Engineer: The target is a DUF6086 family protein from Streptomyces: MSYTFDIGDDTLWGPVDSVARIFLGTVRTLSEEYRVPSGVGDDLMGMVEIDPAEFAGFVQRVLAERASSLHPYKDMLLDGVLPILIALADRGRMGVTGRTPEEHAYLEGVRARKLPMLAPGD

The starting binder is an antibody Fv: VH: EVQLVQSGAEVKKPGESLKISCKGSGYTFTKLFIGWVRQMPGKGLEWMGIIPLNNSNTRYSPSFQGQVTISADKSITTAYLQWSSLKASDTAMYYCARIEHTPKSLGLHWGQGTLVTVSS VL: DIVMTQTPLSSPVTLGQPASISCRSSQSVVSIYGYNKLYWLQQRPGQPPRLLIYEASRRFSGVPDRFSGSGAGTDFTLKISRVEAEDVGVYYCMQFENDQATFGGGTKVEIK

In silico complex, binder last:
């Protein structure tokens, strides 16, 4: 069964299992590293509930960390997940904004890619 | 805060059918996952299966596959456990449990139990 | 087919003294995300079970701090630092993986 990432009855993203499991593990690791709640629940029967307020704060924290980074390998690691976080937050209309020129530039770059966040019934 | 209210105790004979219910109430979010647990007299807990009310895609424990039917009616936030032909060995307490896995609420919330007695 | 083995089967304890309950799983209960999908339940006489501990060591809301969980992988412990009369009952460990629960056989805590 594939995974869905939901806010209540609204499915934001329906990735294949392997992508979902890597994403969930990465989100948990970053939440623990930066000591902020992720807003992403554990899955149950492939369904993952998102708290939009907590998730938006989590994405803002990771964005701030990436945008202020002077560490090329950290950049590479964060660049693997942060675009998905931004696309998911945008699909959920969570209001993620840039608070510095660097954050704004990063957001603009990700949003220009128009990542397809496929969900059942799209 | 979410309450699970189960249907009342049942006294049945072998061979009879039975359907018991577990109704959720409260105003949490729209996903509701209900598991069923058997506890035979003086024994421990046994997992029977889980149903998500939103799509009724039931997952049975191997020991209970084909032995019972777990179903749901989302419109009244109710899950059901059903036997087509009861046996004396089905005498037990049956609990429903809501599994919560959201970021703000992680846990298990249990109904009060339904005692089913099957005797001739 | 995960087997959860609890010891002891019965734990008679003097009021105010500690109790310790062990749970061993036949396979690791560590999720692919690195946390333990291990739960502790309490069932008081005549009552439904209730959740005490999730993720092996995190107390559920409203659970007194005299209850603590520890362990990882396959070996887990529930401790009650000072047993009170209301703690009498049967305690179960539970794992939840692949949308299936498996319970330990239970440990009866009673006042001697």
């Amino acid at each position: 069964m594939s995974y869905t990432f939901d806010i209540g009855d609204d499915t934001l993203w329906g990735p294949v299992d392997s992508v979902a499991r890597i994403f969930l593990g990465t989100v948990r690791t970053l939440s623990e590293e930066y000591r902020v709640p992720s807003g992403v629940g554990d899955d149950l029967m492939g369904m993952v509930e998102i708290d939009p307020a907590e998730f938006a704060g989590f994405v803002q924290r990771v964005l701030a960390e990436r945008a202020s980074s002077l560490h090329p390998y950290k950049d590479m690691l964060l660049d693997g997940v942060l675009p998905i976080l931004i696309a998911l937050a945008d699909r959920g209309r969570m209001g993620v904004t840039g608070r510095t020129p660097e954050e704004h530039a990063y957001l603009e770059g990700v949003r220009a890619r128009k990542l397809p966040m496929l969900a059942p019934g799209d | 805060e979410v309450q699970l209210v189960q249907s009342g105790a049942e006294v049945k004979k072998p061979g009879e059918s039975l359907k018991i219910s577990c109704k959720g109430s409260g105003y949490t979010f729209t996903k509701l996952f209900i598991g069923w647990v058997r506890q035979m007299p003086g024994k421990g807990l046994e997992w029977m299966g889980i149903i998500p009310l939103n799509n009724s895609n039931t997952r049975y424990s191997p020991s209970f596959q084909g032995q019972v039917t777990i179903s749901a009616d989302k419109s009244i936030t109710t899950a059901y456990l059903q036997w087509s032909s009861l046996k004396a060995s089905d005498t037990a307490m049956y609990y429903c449990a809501r599994i919560e896995h959201t970021p703000k609420s992680l846990g298990l919330h249990w109904g009060q139990g339904t005692l089913v007695t099957v005797s001739s | 087919d995960i087997v959860m083995t609890q010891t002891p089967l019965s734990s008679p304890v003097t009021l105010g003294q500690p109790a310790s309950i062990s749970c061993r799983s036949s396979q690791s209960v560590v999720s692919i995300y690195g946390y333990n999908k291990l739960y502790w339940l309490q069932q008081r006489p005549g009552q439904p079970p209730r959740l005490l501990i999730y993720e092996a060591s995190r107390r559920f809301s409203g659970v007194p701090d005299r209850f603590s969980g520890s362990g990882a992988g396959t070996d887990f412990t529930l401790k009650i630092s000072r047993v009170e009369a209301e703690d009498v009952g049967v305690y179960y460990c539970m794992q939840f993986e692949n949308d299936q629960a498996t319970f330990g056989g239970g440990t009866k805590v009673e006042i001697k």

Where does it sit?

Analyst: Over the target's G39 to M47 stretch, with the heavy chain (HC) reaching toward E54 and the light chain (LC) meeting the helix from R21 to R28. Binder residues carry HC or LC, target residues have no prefix, and numbering runs sequentially along each chain. All structures and binding effects here are model predictions, so experiments might show otherwise.

Engineer: What does LC I32Y+Y35R+D99M do in the first round?

Analyst: It is predicted to be severely damaging. Originally, LC I32 rests against R21, LC Y35 lies on R28 and hydrogen-bonds to D42, and LC D99 bonds to the M45 backbone. The variant cannot be placed reliably, so the cause is unresolved.

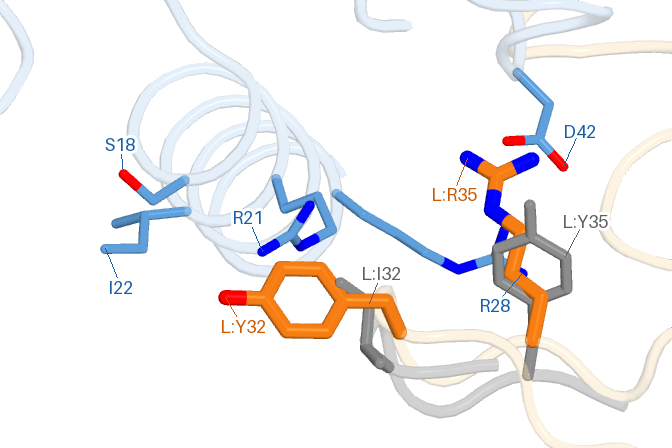
LC I32Y+Y35R overlaid on the earlier pose near R21, R28 and D42, with old side chains gray, new ones orange and target residues blue. These views use one predicted model apiece and draw its polar contacts as dashes; the text follows the consensus of the predictions, so the two can differ.

Engineer: And HC T102N + LC Y35W+D99Y?

Analyst: This too is predicted to be very damaging, with no dependable pose. HC T102's contact with E49 is at stake, along with the hydrogen bonds of LC Y35 and LC D99. The larger rings may crowd the site.

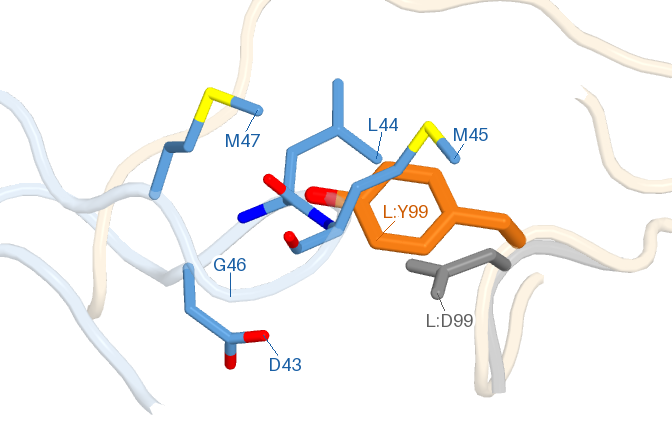
LC D99Y overlaid on the earlier pose beside D43 through M47.

Engineer: What about HC R59I+P103L + LC Y35W?

Analyst: Heavy damage is predicted again, and the pose is uncertain. HC R59 only grazes the target, but HC P103 fits against G39, V40, G41 and D51. LC Y35W recurs from the previous round, making it a suspect without isolating it.

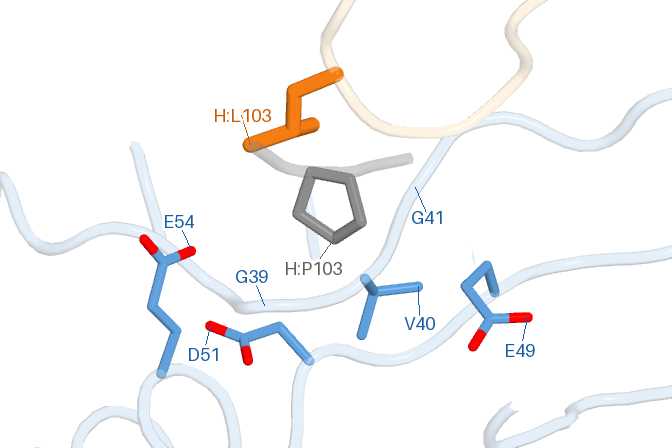
HC P103L overlaid on the earlier pose near G39 through G41 and D51.

Engineer: How does LC Y35R fare alone?

Analyst: It is predicted to be strongly advantageous and becomes the incumbent, the design that subsequent substitutions build on. Arginine gives up tyrosine's contacts and sits loosely by V40, G41 and D42. LC S31 gains a hydrogen bond to D42, while LC K37 loses its salt bridge there. Positive charge plausibly suits this acidic loop, though such light contact hardly explains so large a gain. The first round's damage therefore seems to involve its other substitutions.

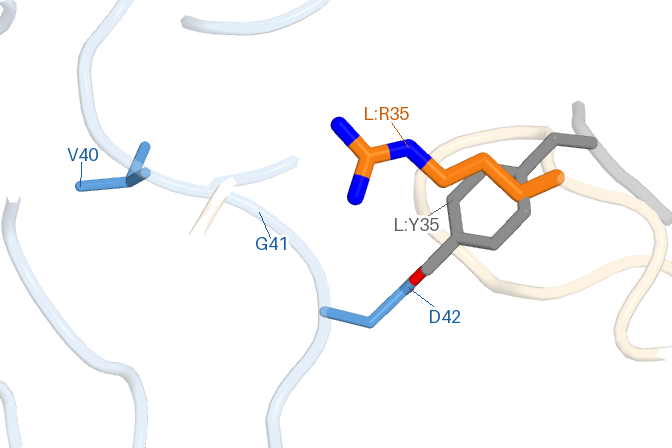
LC Y35R beside V40, G41 and D42, with the old binder overlaid on the new pose.

Engineer: What happens with HC K31L?

Analyst: The prediction is that it is damaging. Leucine still touches D6, G8 and M47, but cannot form the salt bridge lysine makes with D6 in the incumbent. A greasy side chain beside that acid may be a poor match.

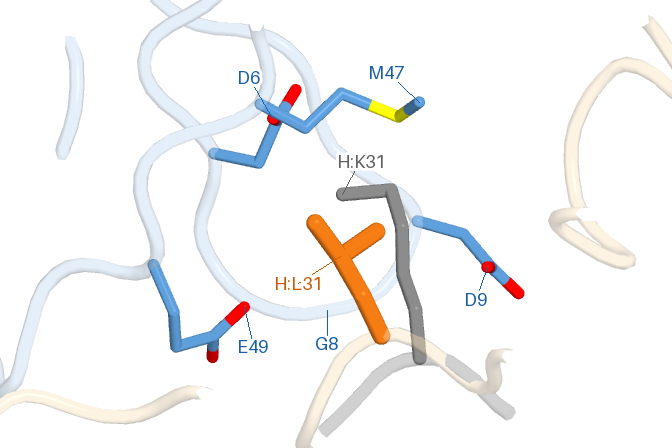
HC K31L near D6, G8 and M47.

Engineer: And LC I32N?

Analyst: It is predicted to be tolerated, leaving the incumbent in place. Isoleucine's packing against R21 gives way to glancing contact with Y3, R21 and D42, while LC Y33 picks up L24. That packing seems dispensable, or compensated.

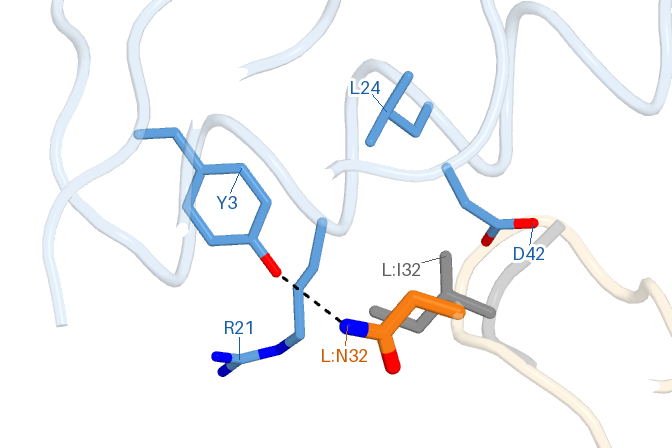
LC I32N near Y3, R21, L24 and D42.

Engineer: What comes of HC F33I+N54G+P103V?

Analyst: The combination is predicted to be highly damaging. HC I33 keeps L44 and M47 but loses the phenylalanine's contact with M45. HC G54 drops a faint contact, and HC V103 trades V40 and E49 for G41. Thinner coverage of the hydrophobic patch is one possible cause.

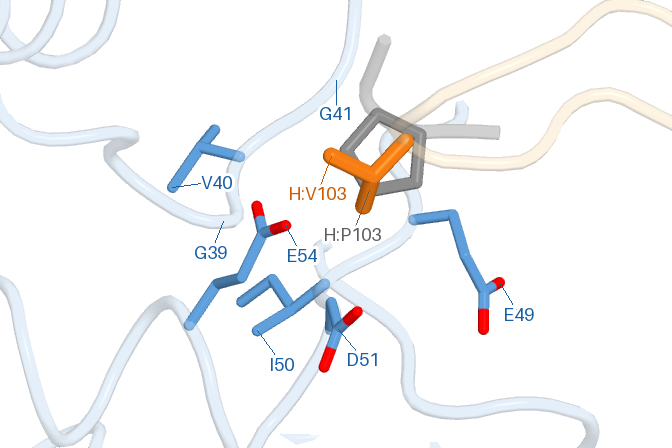
HC P103V among G39 through G41 and E49 through D51.

Engineer: How about LC Y33L?

Analyst: This substitution is predicted to be advantageous and is carried forward. Tyrosine lies against R28, G41 and D42 and hydrogen-bonds to S38, whereas leucine settles among L24, V40, G41 and D42. LC I32 also gains contact with L24. A compact nonpolar side chain probably fits better between the target's helix and loop.

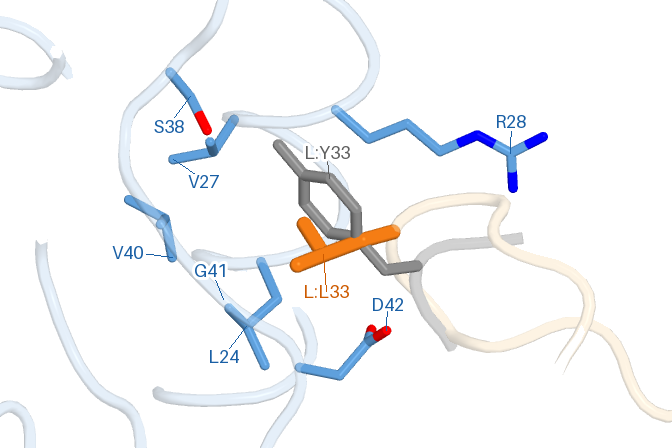
LC Y33L near L24, R28, S38, V40 and D42.

Engineer: What does HC P103N change?

Analyst: Little overall: it is predicted to be tolerated and is not kept. Proline touches E49, I50 and D51. Asparagine loses I50 but hydrogen-bonds to the G39 backbone, while HC K104 loses a salt bridge to D51. These changes may cancel.

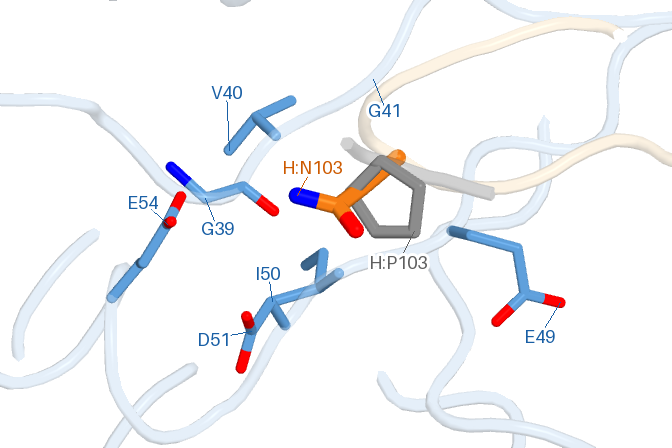
HC P103N near G39, E49, I50 and D51.

Engineer: And LC L33I+G34D+D99L?

Analyst: That set is predicted to be severely damaging, with no trustworthy placement. It reshapes the side chain between L24 and V40, adds an acid where LC G34 skims R28, and removes the LC D99 carboxylate beside M45. Any of these could contribute.

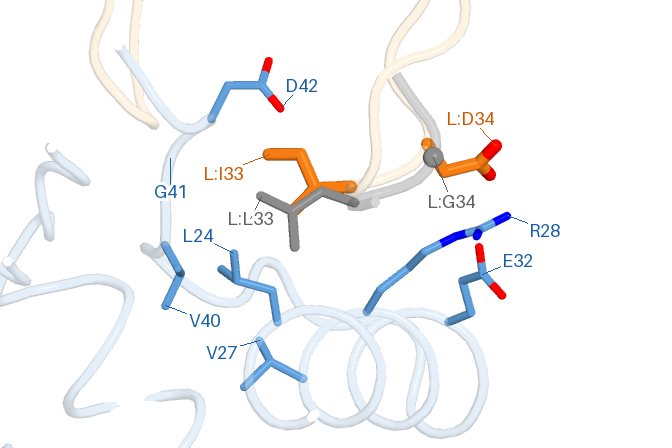
LC L33I+G34D overlaid on the earlier pose near L24, R28, E32 and D42.

Engineer: Where does HC N54A+N57D + LC I32Y land?

Analyst: It is predicted to be damaging. Both HC positions are peripheral: alanine loses a slight touch on M47, and aspartate still brushes M45. LC Y32 retains R21 and L24 but loses the backbone hydrogen bond to R28. That loss, or extra negative charge near an acidic target, might be responsible.

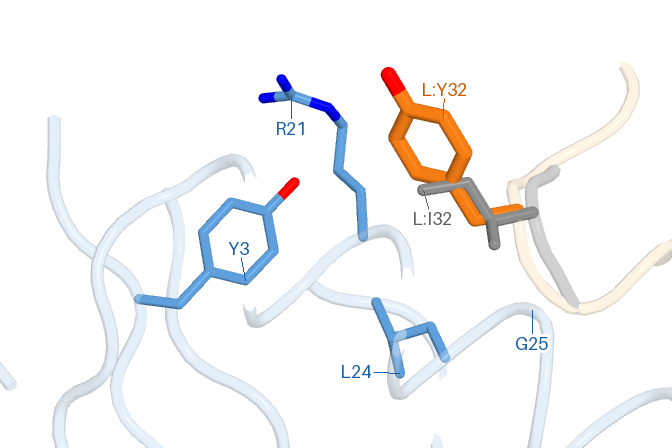
LC I32Y near Y3, R21, L24 and G25.

Engineer: What about HC P103Q + LC R35L+D99E?

Analyst: Together they are predicted to be very damaging. HC Q103 keeps proline's partners. In the incumbent, however, LC R35 bonds to the V40 backbone and pairs with D42, and leucine does neither. LC E99 loses the M45 backbone bond and touches M1 instead. These polar losses are plausible causes, though none is isolated.

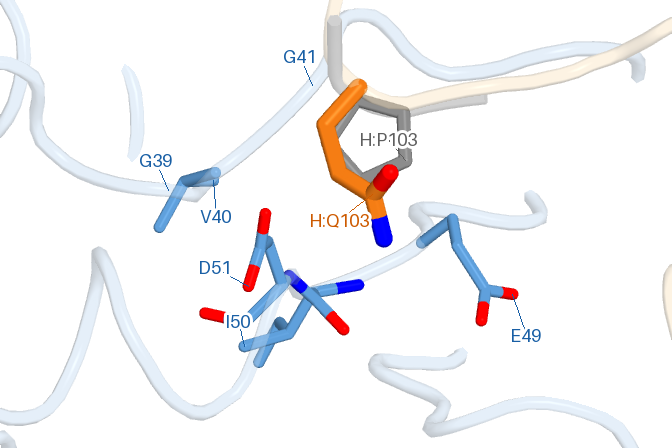
HC P103Q beside E49, I50 and D51.

Engineer: How does HC F33W+T58S+R59K do?

Analyst: It is predicted to be neutral, so the incumbent stands. Tryptophan covers L44, M45 and M47 as phenylalanine does, and the other two positions have at most marginal contact before and after. Either aromatic ring appears to serve this patch.

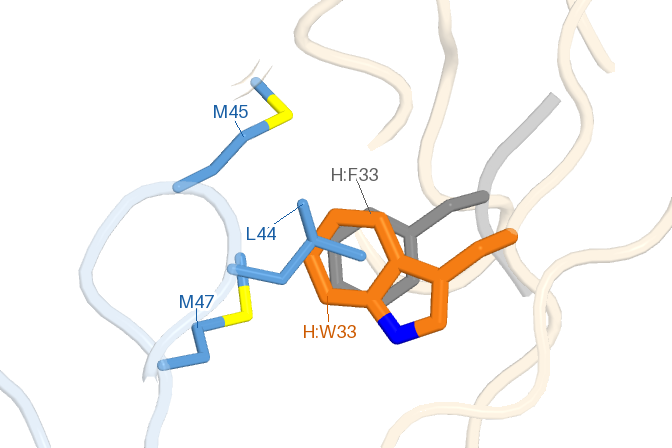
HC F33W against L44, M45 and M47.

Engineer: And LC N36Y?

Analyst: It is predicted to be tolerated and is not adopted. Neither side chain makes lasting contact with the target, which probably explains the indifference.

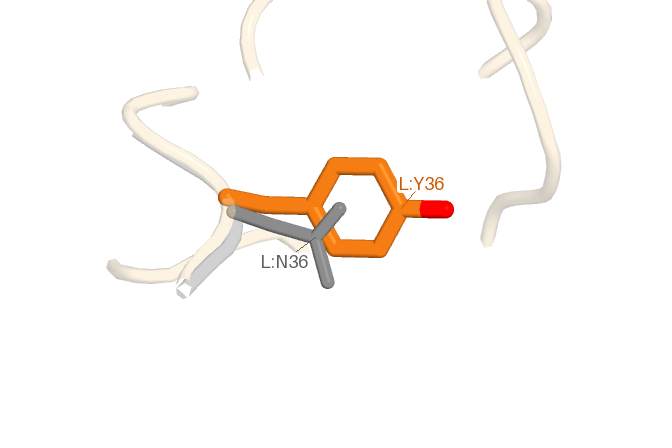
LC N36Y, with no target residue close enough to draw.

Engineer: What follows from HC P52Y + LC R58N+E97L?

Analyst: The trio is predicted to be advantageous and joins the incumbent. HC Y52 meets M45 and M47 as proline does, perhaps offering the methionines a broader surface. Neither LC position engages the target steadily before or after, yet LC K37 regains its D42 salt bridge, while LC E55 comes close to that same acid. The benefit could be indirect, and no single substitution can claim it.

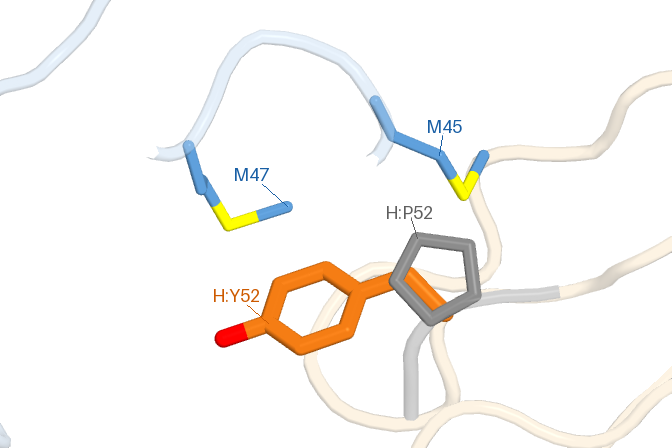
HC P52Y beside M45 and M47.

Engineer: What about HC K31G?

Analyst: Glycine is predicted to be tolerated, without displacing the incumbent. Lysine's salt bridges to D6 and E49 and its bond to the G8 backbone disappear, leaving a faint touch on D9. So the damage from HC K31L more likely reflects leucine's presence among acids than the missing charge, although the two backgrounds differ.

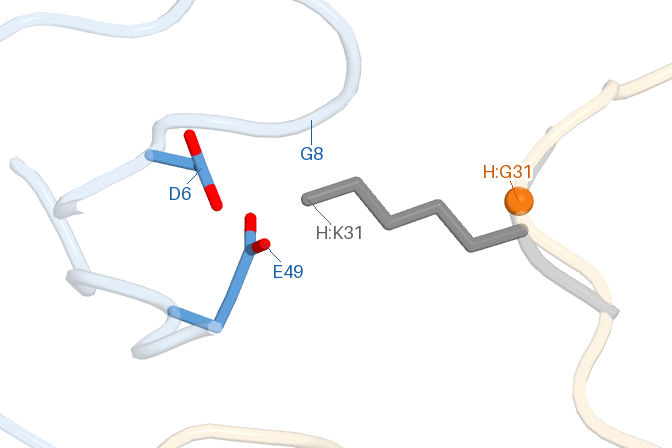
HC K31G near D6, G8 and E49.

Engineer: And HC K104Y?

Analyst: The predicted effect is neutral, and lysine stays. Tyrosine replaces the E54 salt bridge with hydrogen bonds to E54 and the G39 backbone, apparently an even exchange.

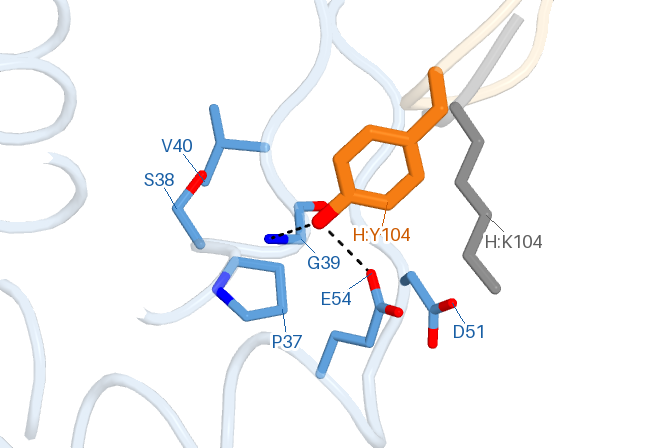
HC K104Y near G39, D51 and E54.

Engineer: Which design ranks highest overall?

Analyst: The one carrying HC P52Y + LC Y33L+Y35R+R58N+E97L, predicted to be far better than the start: VH: EVQLVQSGAEVKKPGESLKISCKGSGYTFTKLFIGWVRQMPGKGLEWMGIIYLNNSNTRYSPSFQGQVTISADKSITTAYLQWSSLKASDTAMYYCARIEHTPKSLGLHWGQGTLVTVSS VL: DIVMTQTPLSSPVTLGQPASISCRSSQSVVSILGRNKLYWLQQRPGQPPRLLIYEASNRFSGVPDRFSGSGAGTDFTLKISRVEAEDVGVYYCMQFLNDQATFGGGTKVEIK

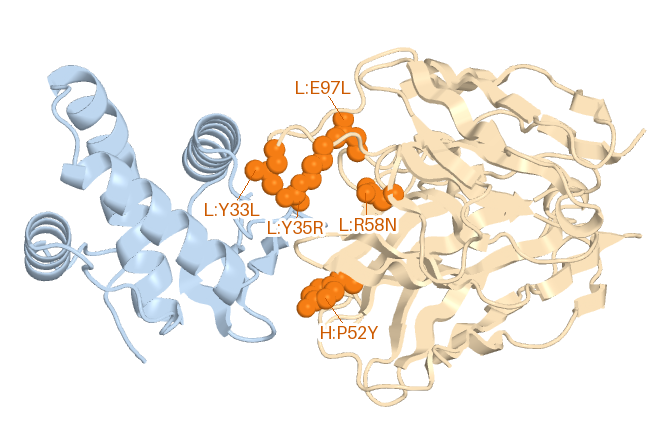
The whole final complex, with the target pale blue, the binder pale orange and side chains that differ from the start as orange spheres.

Engineer: What does this target want from a binder?

Analyst: The predictions favor hydrophobic cover over L44, M45 and M47, with aromatics at HC 33 and possibly HC 52, supported by HC I50, HC I99 and LC F96. Around V40 and D42, they favor leucine at LC 33 and arginine at LC 35, the two individually supported gains, with LC S31 and LC K37 as polar partners for D42.

There is more latitude elsewhere: HC 31 accepts glycine, HC 103 and LC 32 accept asparagine, and HC 104 accepts tyrosine.

The predictions disfavor leucine at HC 31. With less certainty, since the evidence comes from combinations, they also argue against shrinking HC F33, placing tyrosine at LC 32, putting tryptophan or leucine at LC 35, or replacing LC D99, which holds the M45 backbone despite sitting near the like-charged D43.